The target was the small subunit of exodeoxyribonuclease VII from Campylobacter.

Target sequence: MQIENESFESKIDKLNELLNKLNDENLTLLDSVELYKSGTKLVKEAREMLENAKLSIQEIGGNNG

Starting nanobody, numbered sequentially along the chain: QVQLVESGGGLVQAGGSLRLSCAASGRTSSIDGMGWFRQAPGKERESVAAINWRGGSTHYADSVKGRFTISRDNSKNTVYLQMNSLKPEDTAVYYCAAALIFDGLKPEFYSYWGQGTQVTVSS

Here is the predicted structure of the unmutated complex.
Amino acid sequence: MQIENESFESKIDKLNELLNKLNDENLTLLDSVELYKSGTKLVKEAREMLENAKLSIQEIGGNNG
Amino acid sequence: QVQLVESGGGLVQAGGSLRLSCAASGRTSSIDGMGWFRQAPGKERESVAAINWRGGSTHYADSVKGRFTISRDNSKNTVYLQMNSLKPEDTAVYYCAAALIFDGLKPEFYSYWGQGTQVTVSS
Repeated sequence: MQIENESFESKIDKLNELLNKLNDENLTLLDSVELYKSGTKLVKEAREMLENAKLSIQEIGGNNG
Repeated sequence: QVQLVESGGGLVQAGGSLRLSCAASGRTSSIDGMGWFRQAPGKERESVAAINWRGGSTHYADSVKGRFTISRDNSKNTVYLQMNSLKPEDTAVYYCAAALIFDGLKPEFYSYWGQGTQVTVSS
């Protein structure tokens, strides 16, 4: 779980950096499109990590039967 | 917006060394990291090495660990790939690439690419 937590925090840090770059008043359209592509990839990866953690918790809870 | 120019390629005998350079120009302030990729004839492009612009952490493909070193010149927008103990299987076109959000060796995060420089390692 520690490796997943470090990876998840890393994804969140990268998303925060991406949001900062998107607020740059001098941002070009090309850079905006590239940042959007990177952002969708990061969000997908972060959601997969959360879903995997959710499944692990459900698996633990189901073992008491 | 970002232009990347590779140099330093050439012909070298197995066991030899080469140093590749990649100079970035244009709107380079948005670069978050840079990497080297390679493509041999008839094969798919593969990751070689990457360096995080923040903090300088380095990442390598298993096939080059211990032989190749990626580094950055902090006073320039230039990265280097020092290639030692070269093997014929290292023969490829080497591409420099830049990422706006750095995530290691993952090619899908690299937005800008150079035209490539040929490295040929003869036995």

All structures and binding effects here were computed, not measured, and could be mistaken.

## Candidate 1: S30L + D32M

Under S30L + D32M, predicted affinity for the target went down. In the binder's CDR1 loop, Ser30 had made a backbone hydrogen bond to target Lys21, while Asp32 sat near the like-charged target Glu17. Methionine removed that charge, but the variant could not be placed confidently on the target, leaving the cause unclear. The starting design remained the reference, the best design so far.

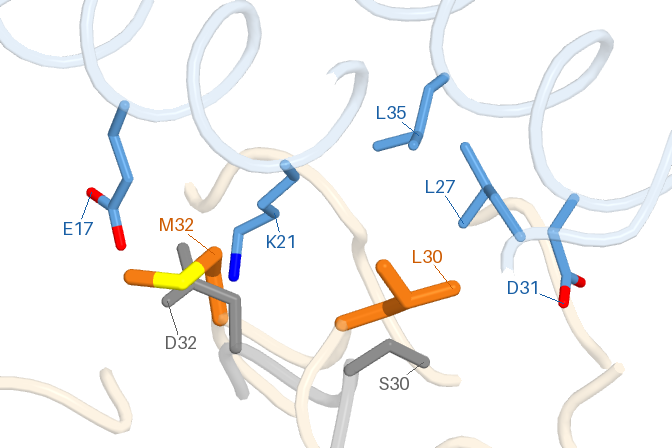
S30L + D32M near target Glu17, Lys21 and Asp31, with old side chains in gray, new ones in orange and target residues in blue. Only one of the repeated predictions is pictured each time, with dashes for its possible hydrogen bonds; the text counts only contacts that most of the models share.

## Candidate 2: L100W + D103Q

Upon L100W + D103Q, the complex was predicted to form less readily. In CDR3, binder Leu100 had rested against target Asp31, Glu34 and Leu35, and binder Asp103 had formed salt bridges with target Lys11 and Lys14. No reliable pose emerged. Tryptophan may have been too bulky, or the lost charge may have mattered. Both edits were dropped.

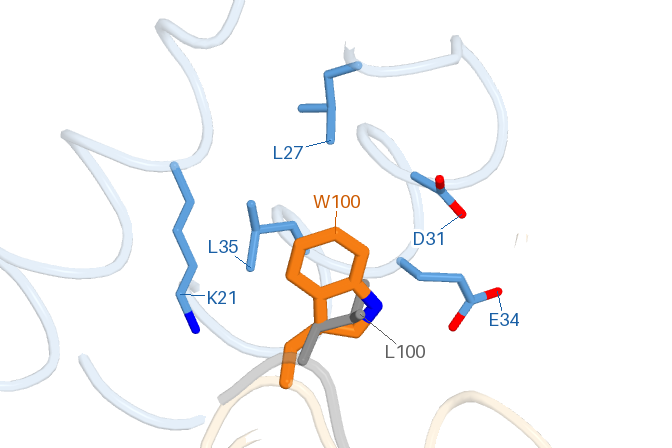
L100W beside target Lys21, Asp31, Glu34 and Leu35.

## Candidate 3: S30T + S111G

S30T + S111G was predicted to be favorable for binding. Binder Thr30 kept the backbone hydrogen bond to target Lys21, a bond that needs no particular side chain. In CDR3, Ser111 had hydrogen-bonded to target Glu34 and packed against it, whereas Gly111 only grazed it. These contacts did not explain the gain, though glycine's flexibility may have helped the loop settle. This candidate became the reference.

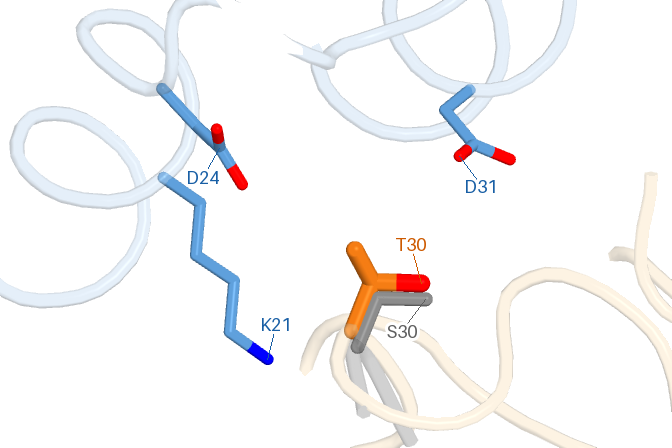
S30T beside target Lys21, Asp24 and Asp31.

## Candidate 4: D103N + K106D

Against the reference, the computed outcome for D103N + K106D was a gain. Binder Asn103 replaced the salt bridges to target Lys11 and Lys14 with a hydrogen bond to Lys14, and shed a repulsion with target Glu45. Also in CDR3, Lys106 had paired with that glutamate but lain close to target Lys11. Asp106 paired with target Lys41 instead, despite the nearby Glu45, and binder Glu108 gained a salt bridge to the same lysine. Gathering acids around Lys41 plausibly helped, and both edits were carried forward.

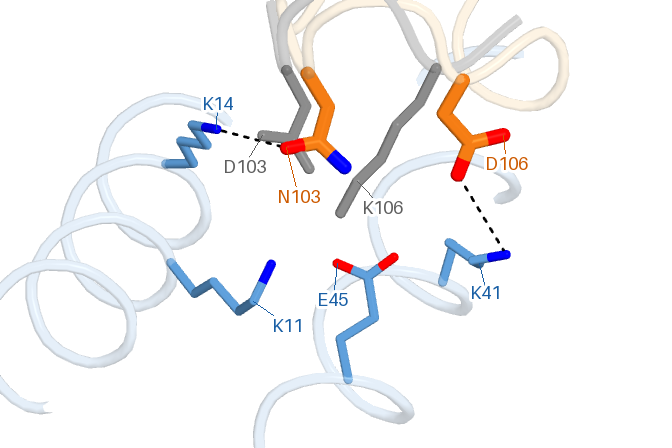
D103N + K106D among target Lys11, Lys14, Lys41 and Glu45.

## Candidate 5: D32R + Y110N

Given D32R + Y110N, the variant was expected to fall far short of the reference in binding. Arginine at binder position 32 might have turned the repulsion with target Glu17 into an attraction, but the model found no convincing complex. Binder Tyr110, in CDR3, had only brushed target Glu34, although its ring may have supported the loop. The contacts left the loss unexplained, and neither edit was kept.

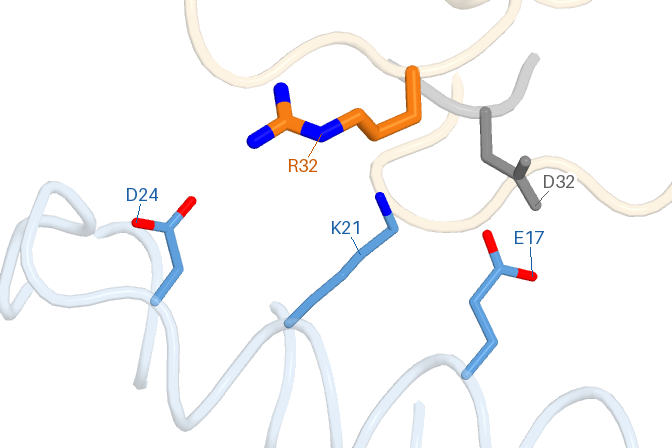
D32R near target Glu17, Lys21 and Asp24.

## Candidate 6: T30L + F102H

The T30L + F102H variant was predicted to bind more tightly than the reference. Binder Leu30 retained the backbone bond to target Lys21 and added packing against Lys21 and Asp31. Even charged residues have carbon stems on which a leucine can rest. In CDR3, His102 gave up the backbone bond from Phe102 to target Lys14, and binder Arg54 lost its salt bridge to target Glu17.

The added packing may have outweighed these losses, and the candidate became the reference. With Leu30 accommodated here, D32M looked the likelier problem in candidate 1.

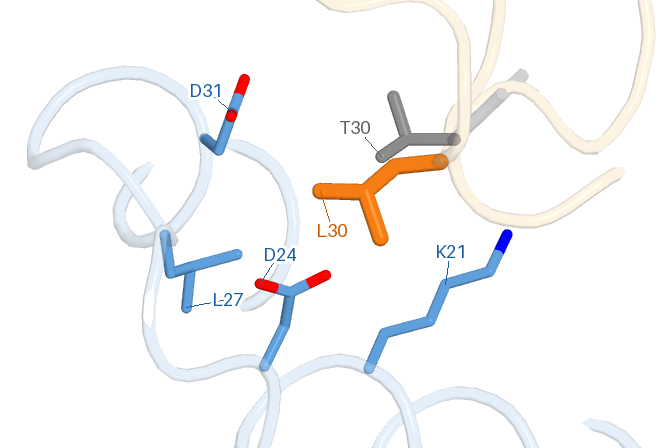
T30L beside target Lys21, Leu27 and Asp31.

## Candidate 7: R54S + D106K

Under R54S + D106K, modelled affinity dropped sharply. Arg54, in the binder's CDR2, had only skimmed target Lys14 and Glu17, and serine made no lasting contact. Binder Lys106 regained its salt bridge with target Glu45, but the bridges from binder positions 106 and 108 to target Lys41 both disappeared. This suggested that Lys41 was the more valuable partner, though R54S may have contributed. The reference stayed.

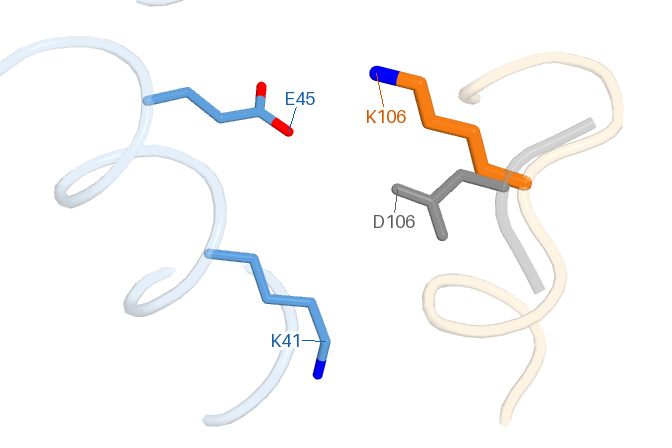
D106K beside target Lys41 and Glu45.

## Candidate 8: L100N + I101L

Upon L100N + I101L, the complex was predicted to form much less readily. Binder Leu100 had packed against target Asp31 and Leu35, while its neighbor Ile101 lay across target Lys14, Glu17, Leu18, Leu35 and Ser38. The variant had no dependable pose. Placing a polar asparagine against this leucine-rich patch was the more drastic chemical change, but the two effects could not be separated. The pair was discarded.

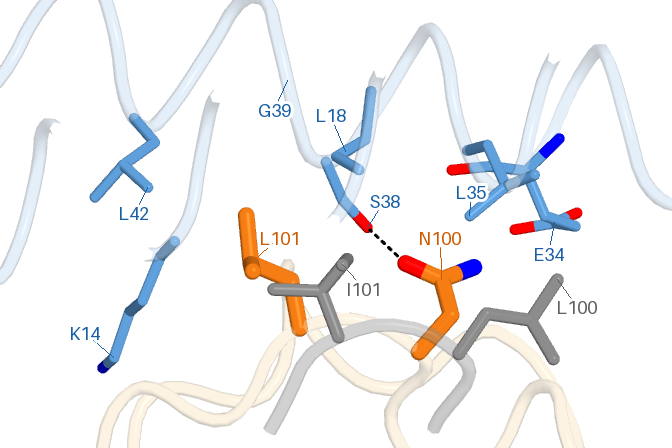
L100N + I101L against target Leu18, Glu34, Leu35 and Ser38.

## Candidate 9: G104K + F109T

G104K + F109T was predicted to be strongly unfavorable for binding. Position 104 in the binder's CDR3 made no stable contact as glycine or lysine. Binder Phe109, however, had covered target Ser38, Lys41 and Leu42, and the smaller threonine scarcely reached Lys41. The salt bridge from binder Glu108 to that lysine also vanished. Losing the ring probably hurt, as might losing a flexible glycine. Neither edit survived.

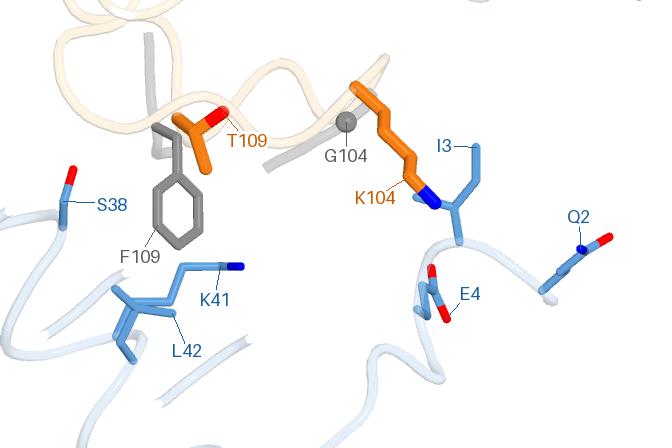
G104K + F109T with target Glu4, Ser38, Lys41 and Leu42.

## Candidate 10: L105F + Y112L

Relative to the reference, the computed outcome for L105F + Y112L was a large loss. Both sites were in the binder's CDR3. Leu105 had just touched target Gln2, and phenylalanine found no regular partner. Tyr112 had packed against target Leu30 and Glu34 and hydrogen-bonded to target Asp31. Leucine, with neither ring nor hydroxyl, kept none of this, which seemed the likelier cause. A new hydrogen bond from binder Asn103 to target Glu45 did not compensate, and the reference stood.

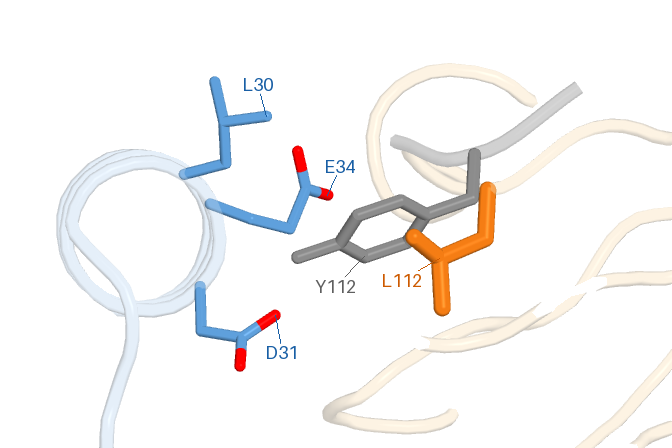
Y112L beside target Leu30, Asp31 and Glu34.

## Candidate 11: I101L + D106K

Given I101L + D106K, the variant was expected to bind far more weakly than the reference. The edits reshaped the binder side chain lying on target Leu18 and Leu35 and reversed the charge paired with target Lys41. No trustworthy pose resulted. Each edit had already appeared in a losing pair, so either could have been responsible, and both were set aside.

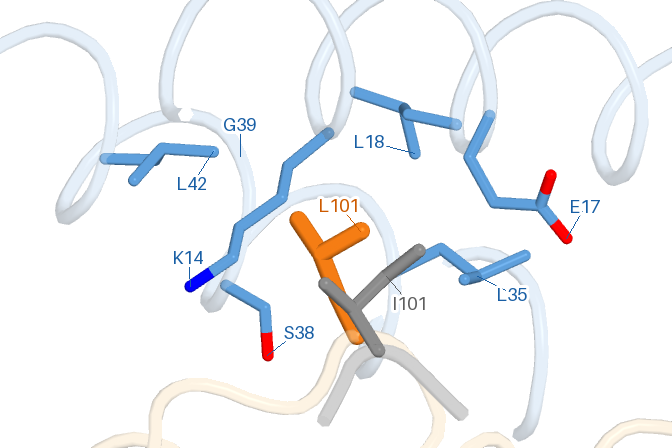
I101L among target Lys14, Glu17, Leu18, Leu35 and Ser38.

## Candidate 12: I31V + H59D

The I31V + H59D variant was predicted to bind about as tightly as the reference. In CDR1, Val31 grazed target Lys21 just as isoleucine had. In CDR2, Asp59 lost the faint contact of histidine with target Glu4. Salt bridges appeared from binder Asp32 to target Lys21 and from binder Arg54 to target Glu17, without a net benefit. Both edited positions seemed peripheral, and the reference was unchanged.

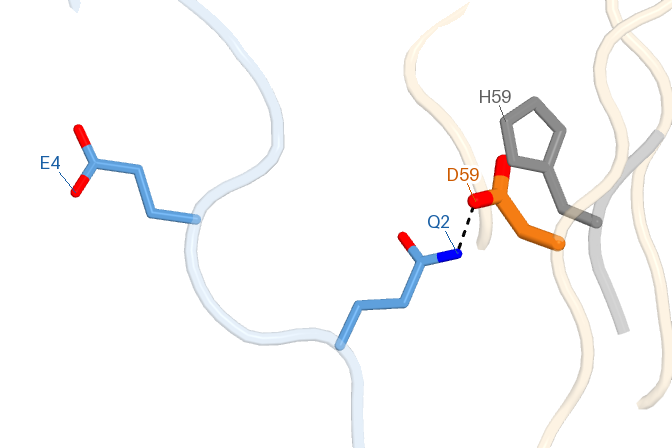
H59D near target Gln2 and Glu4.

## Candidate 13: I101L + N103D

Under I101L + N103D, predicted affinity went up. Binder Leu101 kept the packing on target Glu17, Leu18, Leu35 and Ser38, but traded Lys14 for Leu42, a better match for a nonpolar side chain. Binder Asp103 turned the hydrogen bond with target Lys14 into a salt bridge, although it lay near target Glu6. Elsewhere, binder Arg27 paired with target Asp24, and binder Leu30 reached target Leu27.

This candidate became the reference. Leu101 could evidently fit, which shifted suspicion to L100N and D106K in candidates 8 and 11. The return of Asp103 also hinted that K106D had driven the gain in candidate 4.

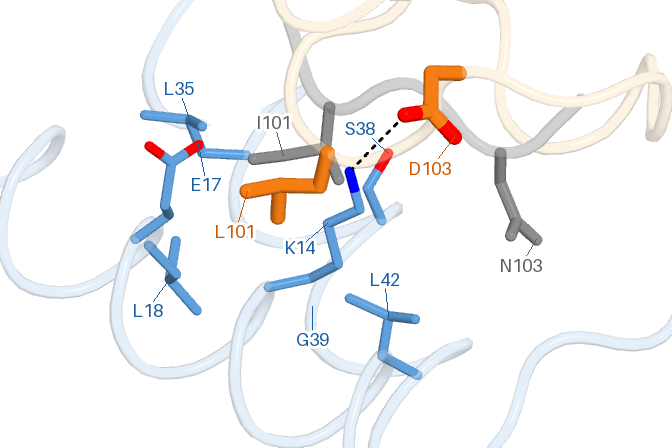
I101L + N103D with target Lys14, Leu18, Leu35, Ser38 and Leu42.

## Candidate 14: L105H + F109E

Upon L105H + F109E, the modelled complex formed far less readily. Binder Leu105 had made a backbone hydrogen bond to target Glu4, and binder Phe109 had spread over target Ser38, Lys41, Leu42 and Glu45. The variant's placement was uncertain, but a glutamate would put charge against Leu42 and close to Glu45. As in candidate 9, removing the ring was a plausible cause. Both edits were rejected.

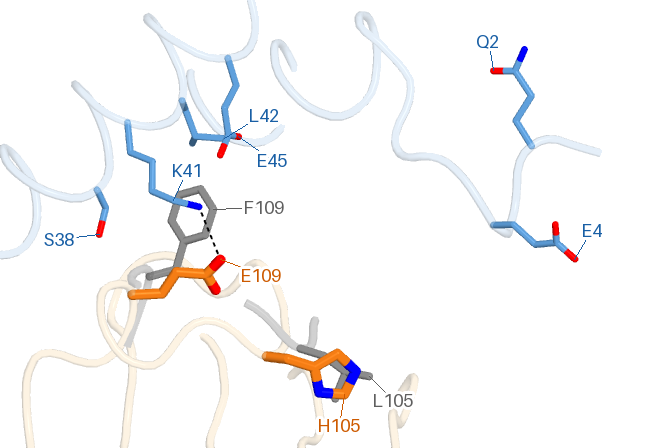
L105H + F109E with target Glu4, Lys41, Leu42 and Glu45.

## Candidate 15: D32P + Y112N

D32P + Y112N was predicted to be highly unfavorable for binding. In the current reference, binder Asp32 formed a salt bridge with target Lys14, and binder Tyr112 still engaged target Asp31 and Glu34. Proline has no charge and constrains the backbone, while asparagine lacks tyrosine's reach and flat surface. Either could have mattered, and no credible pose was available to tell them apart. The reference held.

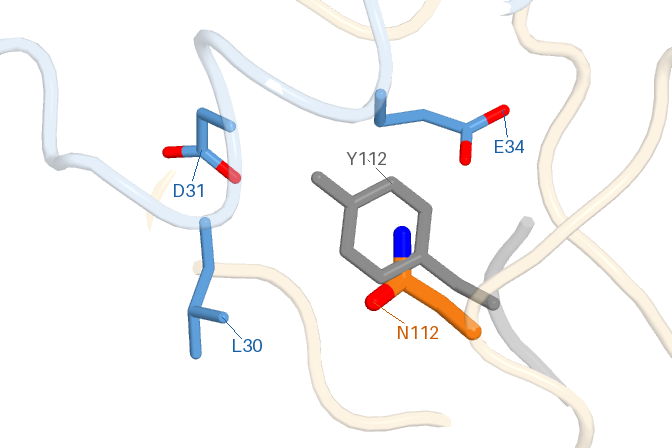
Y112N near target Leu30, Asp31 and Glu34, with the variant overlaid on the earlier design's pose.

## Candidate 16: L100Y + G111S

Compared with the reference, the predicted outcome for L100Y + G111S was a heavy loss. Binder Tyr100 kept leucine's contacts with target Lys21, Glu34 and Leu35 and added packing and a hydrogen bond with target Asp31. Binder Ser111 hydrogen-bonded to and packed against target Glu34, where glycine had offered a backbone bond. Binder Leu30 lost touch with target Leu27, but the contacts hardly explained so large a drop. Bulkier side chains may have strained CDR3, and neither edit was kept.

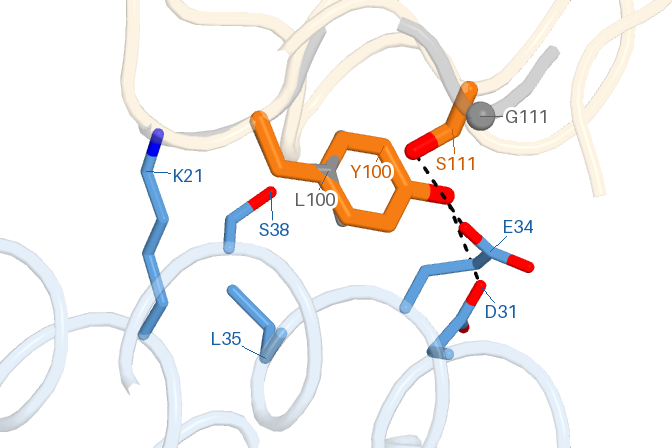
L100Y + G111S beside target Lys21, Asp31, Glu34 and Leu35.

## The best design

Candidate 13 was the best overall, carrying S30L + I101L + F102H + K106D + S111G relative to the start. It was predicted to bind far better than the starting nanobody, with moderate confidence in the modelled interface.

Final sequence: QVQLVESGGGLVQAGGSLRLSCAASGRTSLIDGMGWFRQAPGKERESVAAINWRGGSTHYADSVKGRFTISRDNSKNTVYLQMNSLKPEDTAVYYCAAALLHDGLDPEFYGYWGQGTQVTVSS

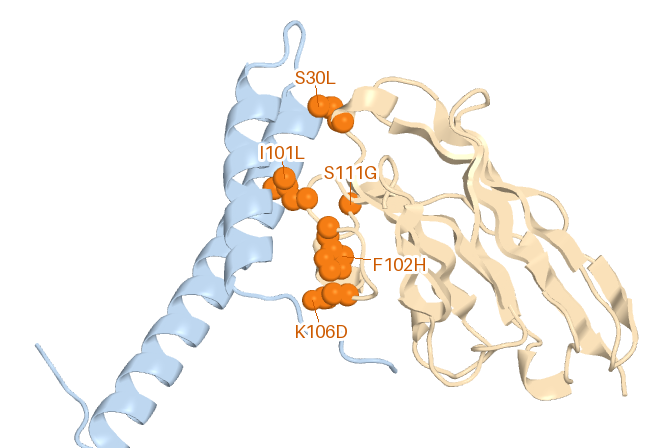
The final complex, with the target in pale blue, the binder in pale orange and side chains that differ from the start as orange spheres.

## What the target wanted

The predictions favored a nonpolar CDR3 core on the target's helices: Leu100 against target Leu35, Leu101 across target Leu18, Leu35 and Leu42, and Phe109 over target Ser38 through Glu45. At the edges, they favored binder Leu30 beside target Lys21 and Leu27, flexible Gly111 beside target Glu34, and Tyr112 hydrogen-bonded to target Asp31.

Around that core, they favored acids facing the target's lysines, with binder Asp106 and Glu108 at Lys41, and binder Asp32 and Asp103 at Lys14. Asparagine was also workable at position 103.

Because edits came in pairs, each preference was an inference. The predictions argued against aromatic or polar replacements for binder Leu100, removing the rings at 109 or 112, putting lysine at 106, and replacing Asp32, even where its charge looked mismatched.